Target: protein-tyrosine phosphatase from Chloroflexota (possibly one domain of the full protein): MPTILVICTANQCRSPMAEALLRKHLADAGYADWRVESAGTQARNGIPATDKSVQVMREYGLDISQHRSREVTAEMLARADLVLTMTSGHKEALLVEFAEARDKTFMLSEMSGFPVEIADPVGQSLERYRETARDIDMFIRNGLSAIIEHAKGHAQ
Starting minibinder: SLEELVERYREEIEKYSDDGEPLIYLLRLDDKVTVFFNEQMRETADELFRRIAEATPGAPTPAKMKEYGDSVALELTEEQFEVFAELLLAQ

The structures and outcomes below all came from a computational model; they are plausible predictions that no experiment has confirmed.

### Variant 1: Phe36 to Trp

The swap was binder Phe36 to Trp, in the starting design. It underperformed in silico by a plain margin, so the starting design remained the best design so far. Phe36 lies on the binder's second strand, where its aromatic ring was modelled against target Phe114, Val116, Met138 and Phe139. The model could not place the tryptophan version with confidence, so its new contacts are unknown. Tryptophan is also aromatic but larger, and the extra bulk may have been hard to fit in this greasy patch.

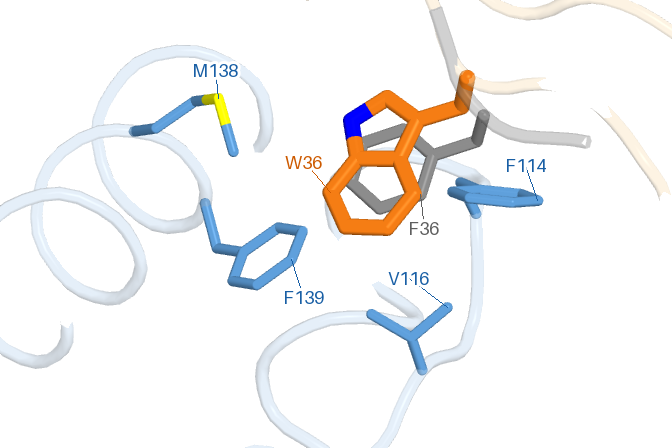
Close-up of binder Phe36 to Trp, with the old side chain in gray, the new one in orange and target residues Phe114, Val116, Met138 and Phe139 in blue. Only one of the repeated predictions is pictured each time, with dashes for its possible hydrogen bonds; the description keeps to bonds found in a majority of the models.

### Variant 2: Tyr25 to Leu and Leu29 to Arg

Two swaps on the binder's first strand were made together: Tyr25 to Leu and Leu29 to Arg. The pair was expected to reduce affinity greatly, and neither was kept. Before the change, the Tyr25 side chain hydrogen-bonded to the backbone of target Gly113 and lay against Gly113 and Phe114, while Leu29 rested on target Met138 and Arg141. No reliable placement came back for the double variant. An arginine at position 29 would bring positive charge towards target Arg141, a likely source of repulsion, but the trial cannot say which swap did the harm.

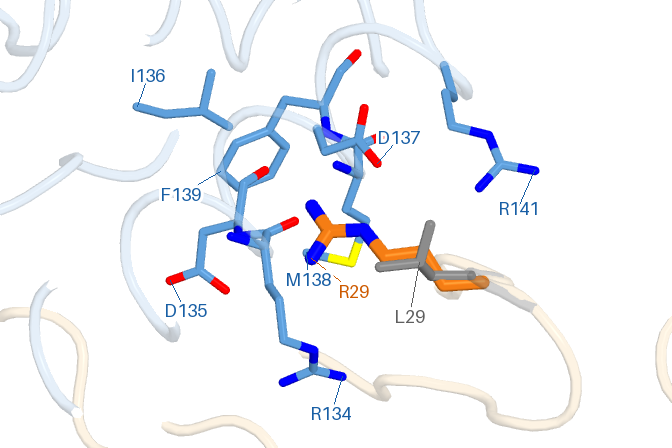
Close-up of binder Leu29 to Arg, laid onto the earlier design's pose, with target residues Arg134 to Phe139 and Arg141.

### Variant 3: Leu27 to Lys

Here binder Leu27 was changed to Lys. The modelled interaction became much weaker, and leucine stayed. Leu27, on the first strand, touched target Ser112, Met138, Phe139 and Asn142 in the best design so far. With lysine, the model gave no dependable pose. A plausible reason is that lysine carries a charge into a spot where leucine had been resting on the nonpolar side chains of Met138 and Phe139.

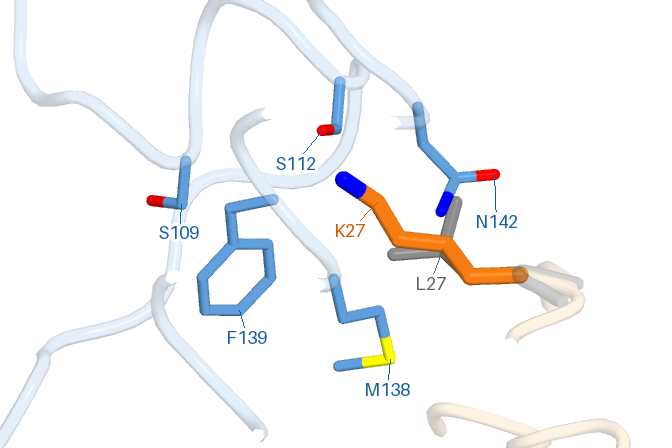
Close-up of binder Leu27 to Lys, laid onto the earlier design's pose, with target residues Ser109, Ser112, Met138, Phe139 and Asn142.

### Variant 4: Tyr25 to Ser

Position 25 of the binder was changed again, this time alone, from Tyr to Ser. The swap was expected to enhance affinity, by a plain step, and it became the best design so far. Serine kept contact with target Phe114 but gave up the tyrosine's hydrogen bond to the backbone of Gly113 and its contact with Gly113 itself. The listed contacts therefore do not explain the gain. It may be that the large tyrosine ring was a poorer fit here than a small side chain.

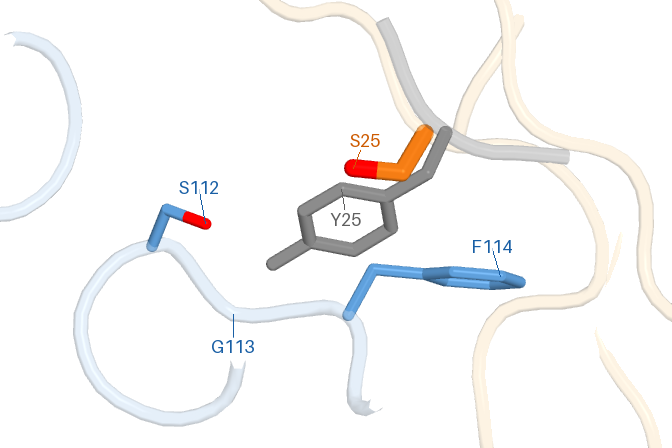
Close-up of binder Tyr25 to Ser, with target residues Ser112, Gly113 and Phe114.

### Variant 5: Leu88 to Phe

The swap was binder Leu88 to Phe, on the third helix. This variant outperformed the best design so far in silico and replaced it. Neither the leucine nor the phenylalanine had a steady contact with the target, so any benefit must be indirect. In the new model, binder Pro22 and Asn38 both came to rest on target Phe114. A larger aromatic side chain may have slightly shifted the binder's own packing, though the contacts alone cannot establish that.

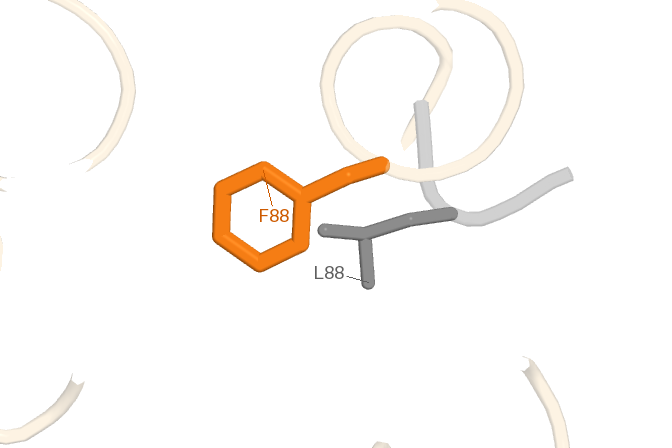
Close-up of binder Leu88 to Phe, where no target residue is close enough to be drawn.

### Variant 6: Arg28 to Glu

Binder Arg28, on the first strand, was changed to Glu. The predicted effect was a large loss of affinity, and arginine was retained. The only contact listed for Arg28 was a hydrogen bond from its backbone to target Asn142, which does not directly depend on the side chain. The glutamate version had no trustworthy pose, so whether that bond survived is unknown. The swap reverses the side chain's charge, but the contacts do not show why that should matter so much.

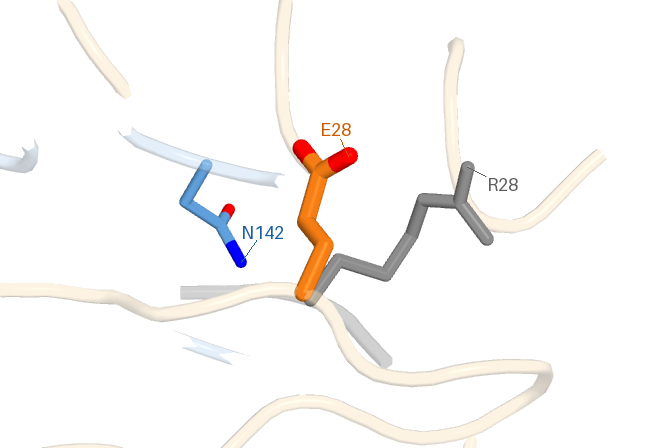
Close-up of binder Arg28 to Glu, laid onto the earlier design's pose, with target residue Asn142.

### Variant 7: Glu75 to Leu

On the binder's fourth strand, Glu75 was changed to Leu. The variant fell far behind the best design so far in silico and was dropped. Glu75 had no steady contact with the target, and the model was unsure where the leucine version would sit. The swap trades a charged side chain for a greasy one, which might have disturbed the binder itself, but no contact accounts for the result.

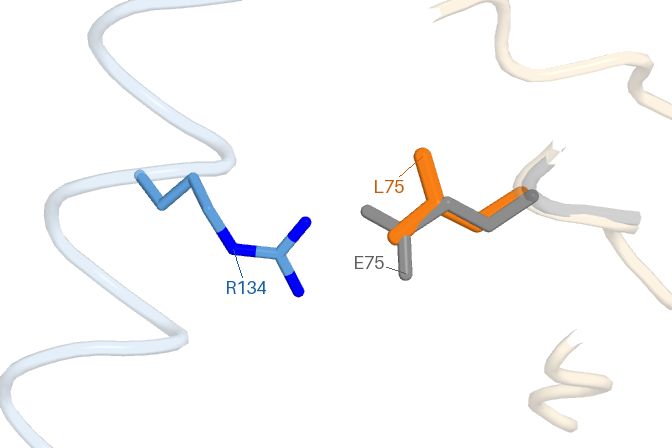
Close-up of binder Glu75 to Leu, laid onto the earlier design's pose, with target residue Arg134.

### Variant 8: Leu27 to Asn

Binder Leu27 was changed once more, now to Asn. This was expected to reduce affinity greatly, and leucine stayed in place. As before, the leucine was in contact with target Ser112, Met138, Phe139 and Asn142, whereas the asparagine version could not be positioned with confidence. Asparagine is uncharged but polar, so it probably makes a poorer partner than leucine for Met138 and Phe139.

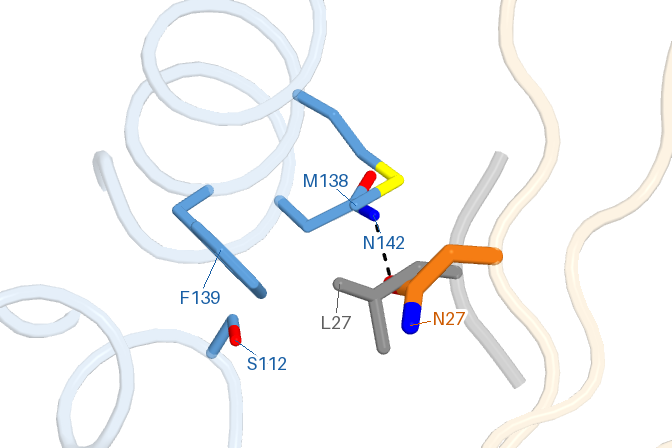
Close-up of binder Leu27 to Asn, with target residues Ser112, Met138, Phe139 and Asn142.

### Variant 9: Ile24 to Leu and Lys66 to Asn

This variant combined Ile24 to Leu, on the binder's first strand, with Lys66 to Asn, on its third. The modelled interaction became much weaker, and both original residues were kept. Ile24 had made only marginal contact with target Phe114. Lys66 formed a salt bridge with target Asp135, despite having the like-charged Arg134 close by. No firm pose emerged for the pair. Neutral asparagine cannot form that salt bridge, which may have contributed, but the two swaps were not separated.

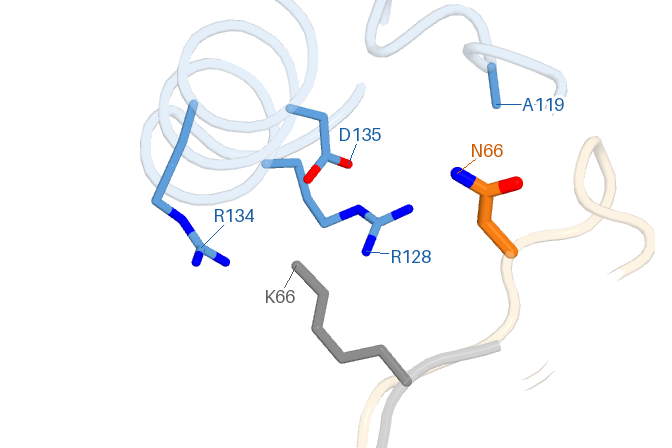
Close-up of binder Lys66 to Asn, laid onto the earlier design's pose, with target residues Ala119, Arg128, Arg134 and Asp135.

### Variant 10: Ser25 to Gly and Asn38 to Asp

The binder swaps were Ser25 to Gly, on the first strand, and Asn38 to Asp, in a loop. Together they were expected to enhance affinity, again by a plain step, and both were carried forward in the new best design so far. Ser25 and Asn38 had each rested on target Phe114; their replacements only grazed it. The contacts thus point away from the predicted gain rather than explaining it, and the credit cannot be divided between the two.

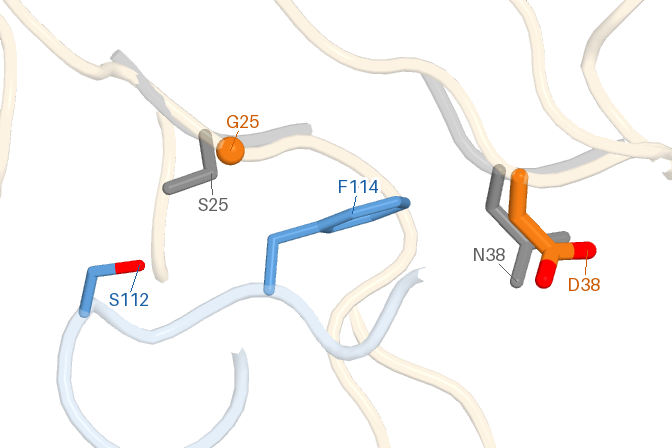
Close-up of binder Ser25 to Gly and Asn38 to Asp, with target residues Ser112 and Phe114.

### Variant 11: Ile24 to Val and Leu27 to Asn

Ile24 to Val and Leu27 to Asn were introduced together on the binder's first strand. The pair underperformed in silico, and neither swap was kept. Position 24 stayed at the edge of target Phe114 with either residue. Asn27 gained a hydrogen bond to target Ser112 and still touched Met138 and Asn142, but contact with Phe139 was gone. Elsewhere, binder Phe36 lost Met138 while binder Ser71 gained Phe114. The new polar bond probably did not make up for the lost nonpolar contact.

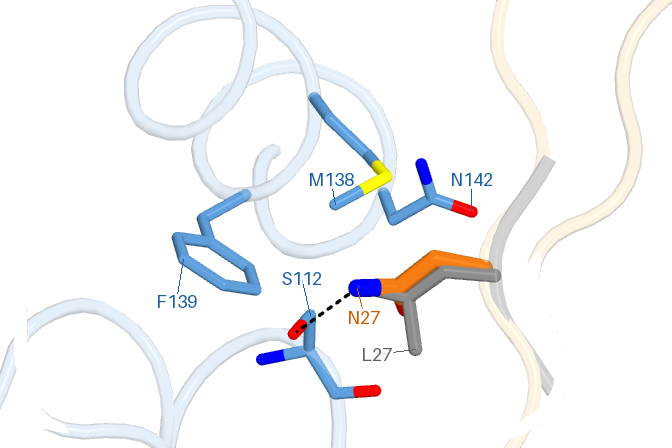
Close-up of binder Leu27 to Asn, with target residues Ser112, Met138, Phe139 and Asn142.

### Variant 12: Arg28 to Glu and Lys32 to Arg

Arg28 to Glu was tried again in the binder, now alongside Lys32 to Arg on the second strand. The combination was expected to reduce affinity, and both swaps were set aside. This time the pose was clear: the backbone of residue 28 still hydrogen-bonded to target Asn142, and position 32 had no steady target contact before or after. With the listed contacts unchanged, they offer no explanation for the decline.

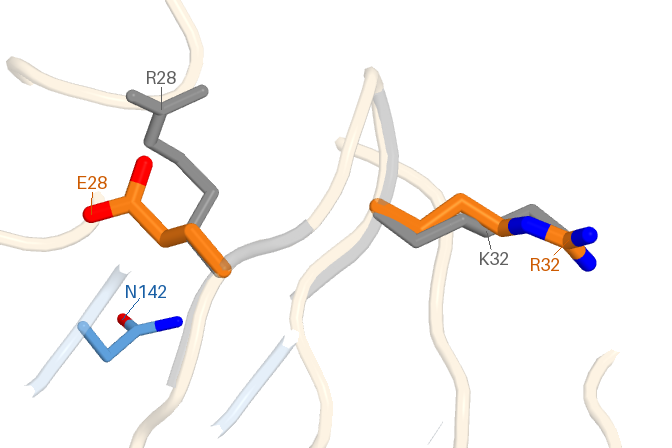
Close-up of binder Arg28 to Glu and Lys32 to Arg, with target residue Asn142.

### Variant 13: Leu27 to Ala and Asp38 to Asn

Binder Leu27 was changed to Ala while Asp38 went back to Asn. The predicted affinity was essentially unchanged, so the best design so far stood. Alanine touched only target Met138, having lost Ser112, Phe139 and Asn142, and binder Phe36 also lost Met138. Residue 38 stayed at the margin of target Phe114. Such losses would suggest a weaker interaction, yet none was predicted; a compensating effect from Asn38 is possible but was not tested separately.

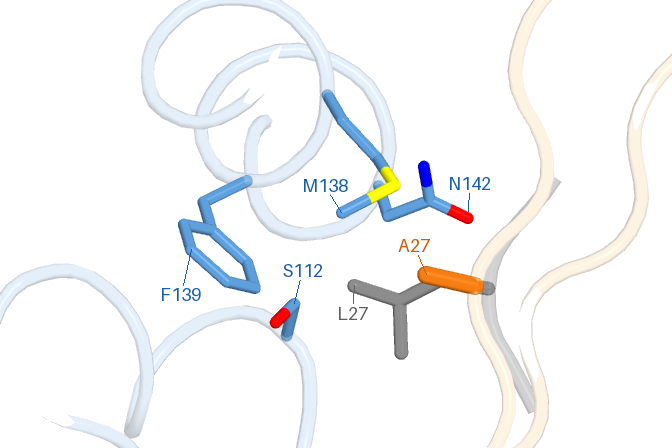
Close-up of binder Leu27 to Ala, with target residues Ser112, Met138, Phe139 and Asn142.

### Variant 14: Leu23 to Ile and Leu27 to Ile

Two binder leucines, Leu23 in a loop and Leu27 on the first strand, were both changed to Ile. The modelled interaction got weaker, and the leucines were kept. Ile27 preserved all four of leucine's target contacts, and residue 23 still only brushed Phe114. The losses lay elsewhere: the Arg28 backbone bond to target Asn142, Leu29's contact with Arg134 and Phe36's with Met138. Isoleucine has the same size and greasiness but a different shape, which may have shifted the strand slightly.

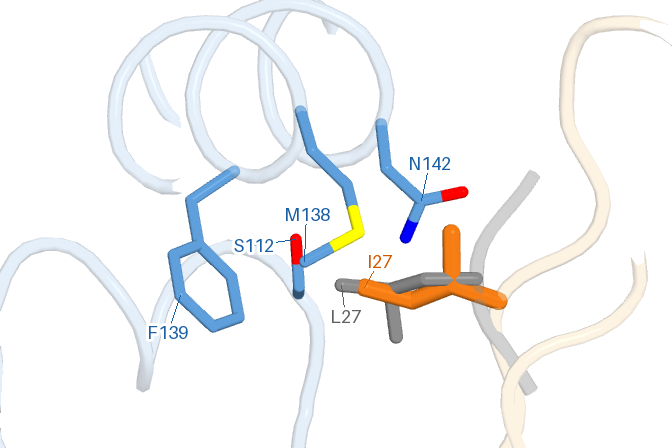
Close-up of binder Leu27 to Ile, with target residues Ser112, Met138, Phe139 and Asn142.

### Variant 15: Ile52 to Val

Binder Ile52, on the second helix, was changed to Val. This swap was expected to reduce affinity, and isoleucine stayed. Neither residue had a steady contact with the target. Further away, binder Phe36 lost target Met138, and binder Ser71 gained Phe114. Valine is slightly smaller, so it may have loosened the binder's internal packing, an indirect effect at most.

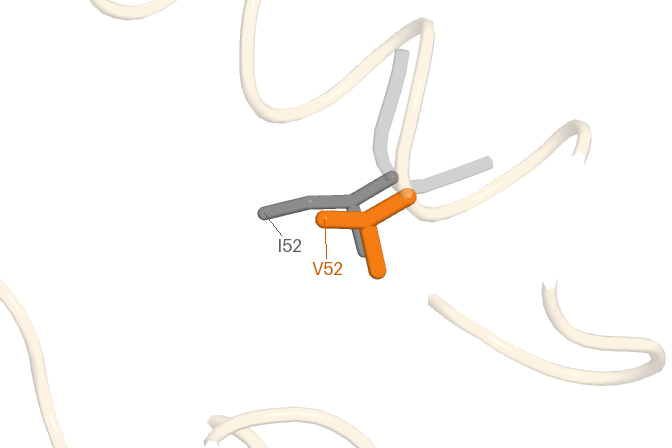
Close-up of binder Ile52 to Val, where no target residue is close enough to be drawn.

### Variant 16: Leu27 to Ala

Leu27 to Ala was tested in the binder by itself, with Asp38 left in place. It underperformed in silico by a wide margin and was not adopted. Alanine again kept only target Met138 of leucine's four contacts, although binder Ser71 gained Phe114. The smaller side chain probably leaves too little nonpolar surface against the target. Why the same swap looked neutral alongside Asn38 remains unclear.

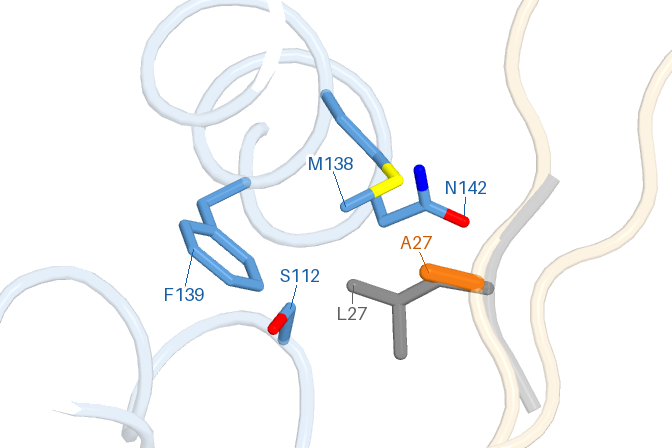
Close-up of binder Leu27 to Ala, with target residues Ser112, Met138, Phe139 and Asn142.

### Overall best design

The best design overall was the one from variant 10, which carries Gly25, Asp38 and Phe88. Its predicted affinity was far better than that of the starting design.

Final minibinder: SLEELVERYREEIEKYSDDGEPLIGLLRLDDKVTVFFDEQMRETADELFRRIAEATPGAPTPAKMKEYGDSVALELTEEQFEVFAELFLAQ

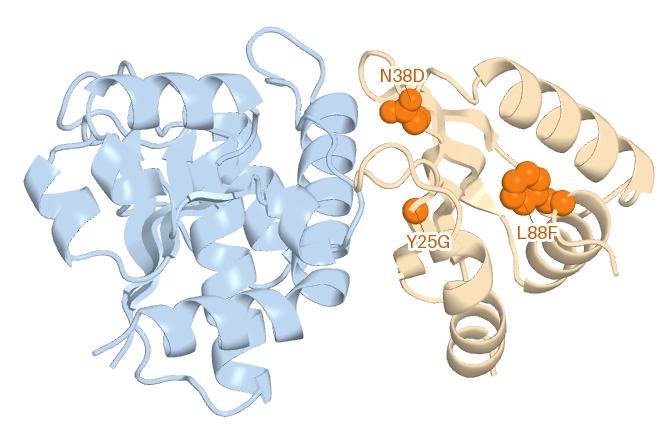
The whole final complex, with the target in pale blue, the binder in pale orange and the side chains that differ from the starting design as orange spheres.

### What this target wants from a binder

The predictions favor a nonpolar core on the binder's first two strands. Position 27 is the best tested: leucine, set against target Ser112, Met138, Phe139 and Asn142, was never surpassed by lysine, asparagine, alanine or isoleucine, though alanine drew level when paired with Asn38. Position 36 favors phenylalanine over the larger tryptophan. Position 29 appears to suit leucine, near target Arg134, Met138 and Arg141; arginine there was tried only alongside another swap.

Position 25 favors a small residue. Serine beat tyrosine on its own, while glycine's further gain came together with Asp38. At position 28, arginine is the safer choice, since glutamate did worse both times, even though the listed contact comes from the backbone.

Around the edge, charge and polarity have a place. Lys66 pairs with target Asp135, Asp30 with target Arg141, and Tyr68 hydrogen-bonds to Asp135. Only Lys66 was varied, and not alone, so these are reasonable contacts to keep rather than proven needs.

The predictions advise against putting charge or polarity at position 27, and against treating residues away from the target as free to change: Leu88 to Phe helped, while Glu75 to Leu and Ile52 to Val hurt. Counting contacts is also a weak guide here, since two of the three improvements came with fewer or looser ones at the changed positions.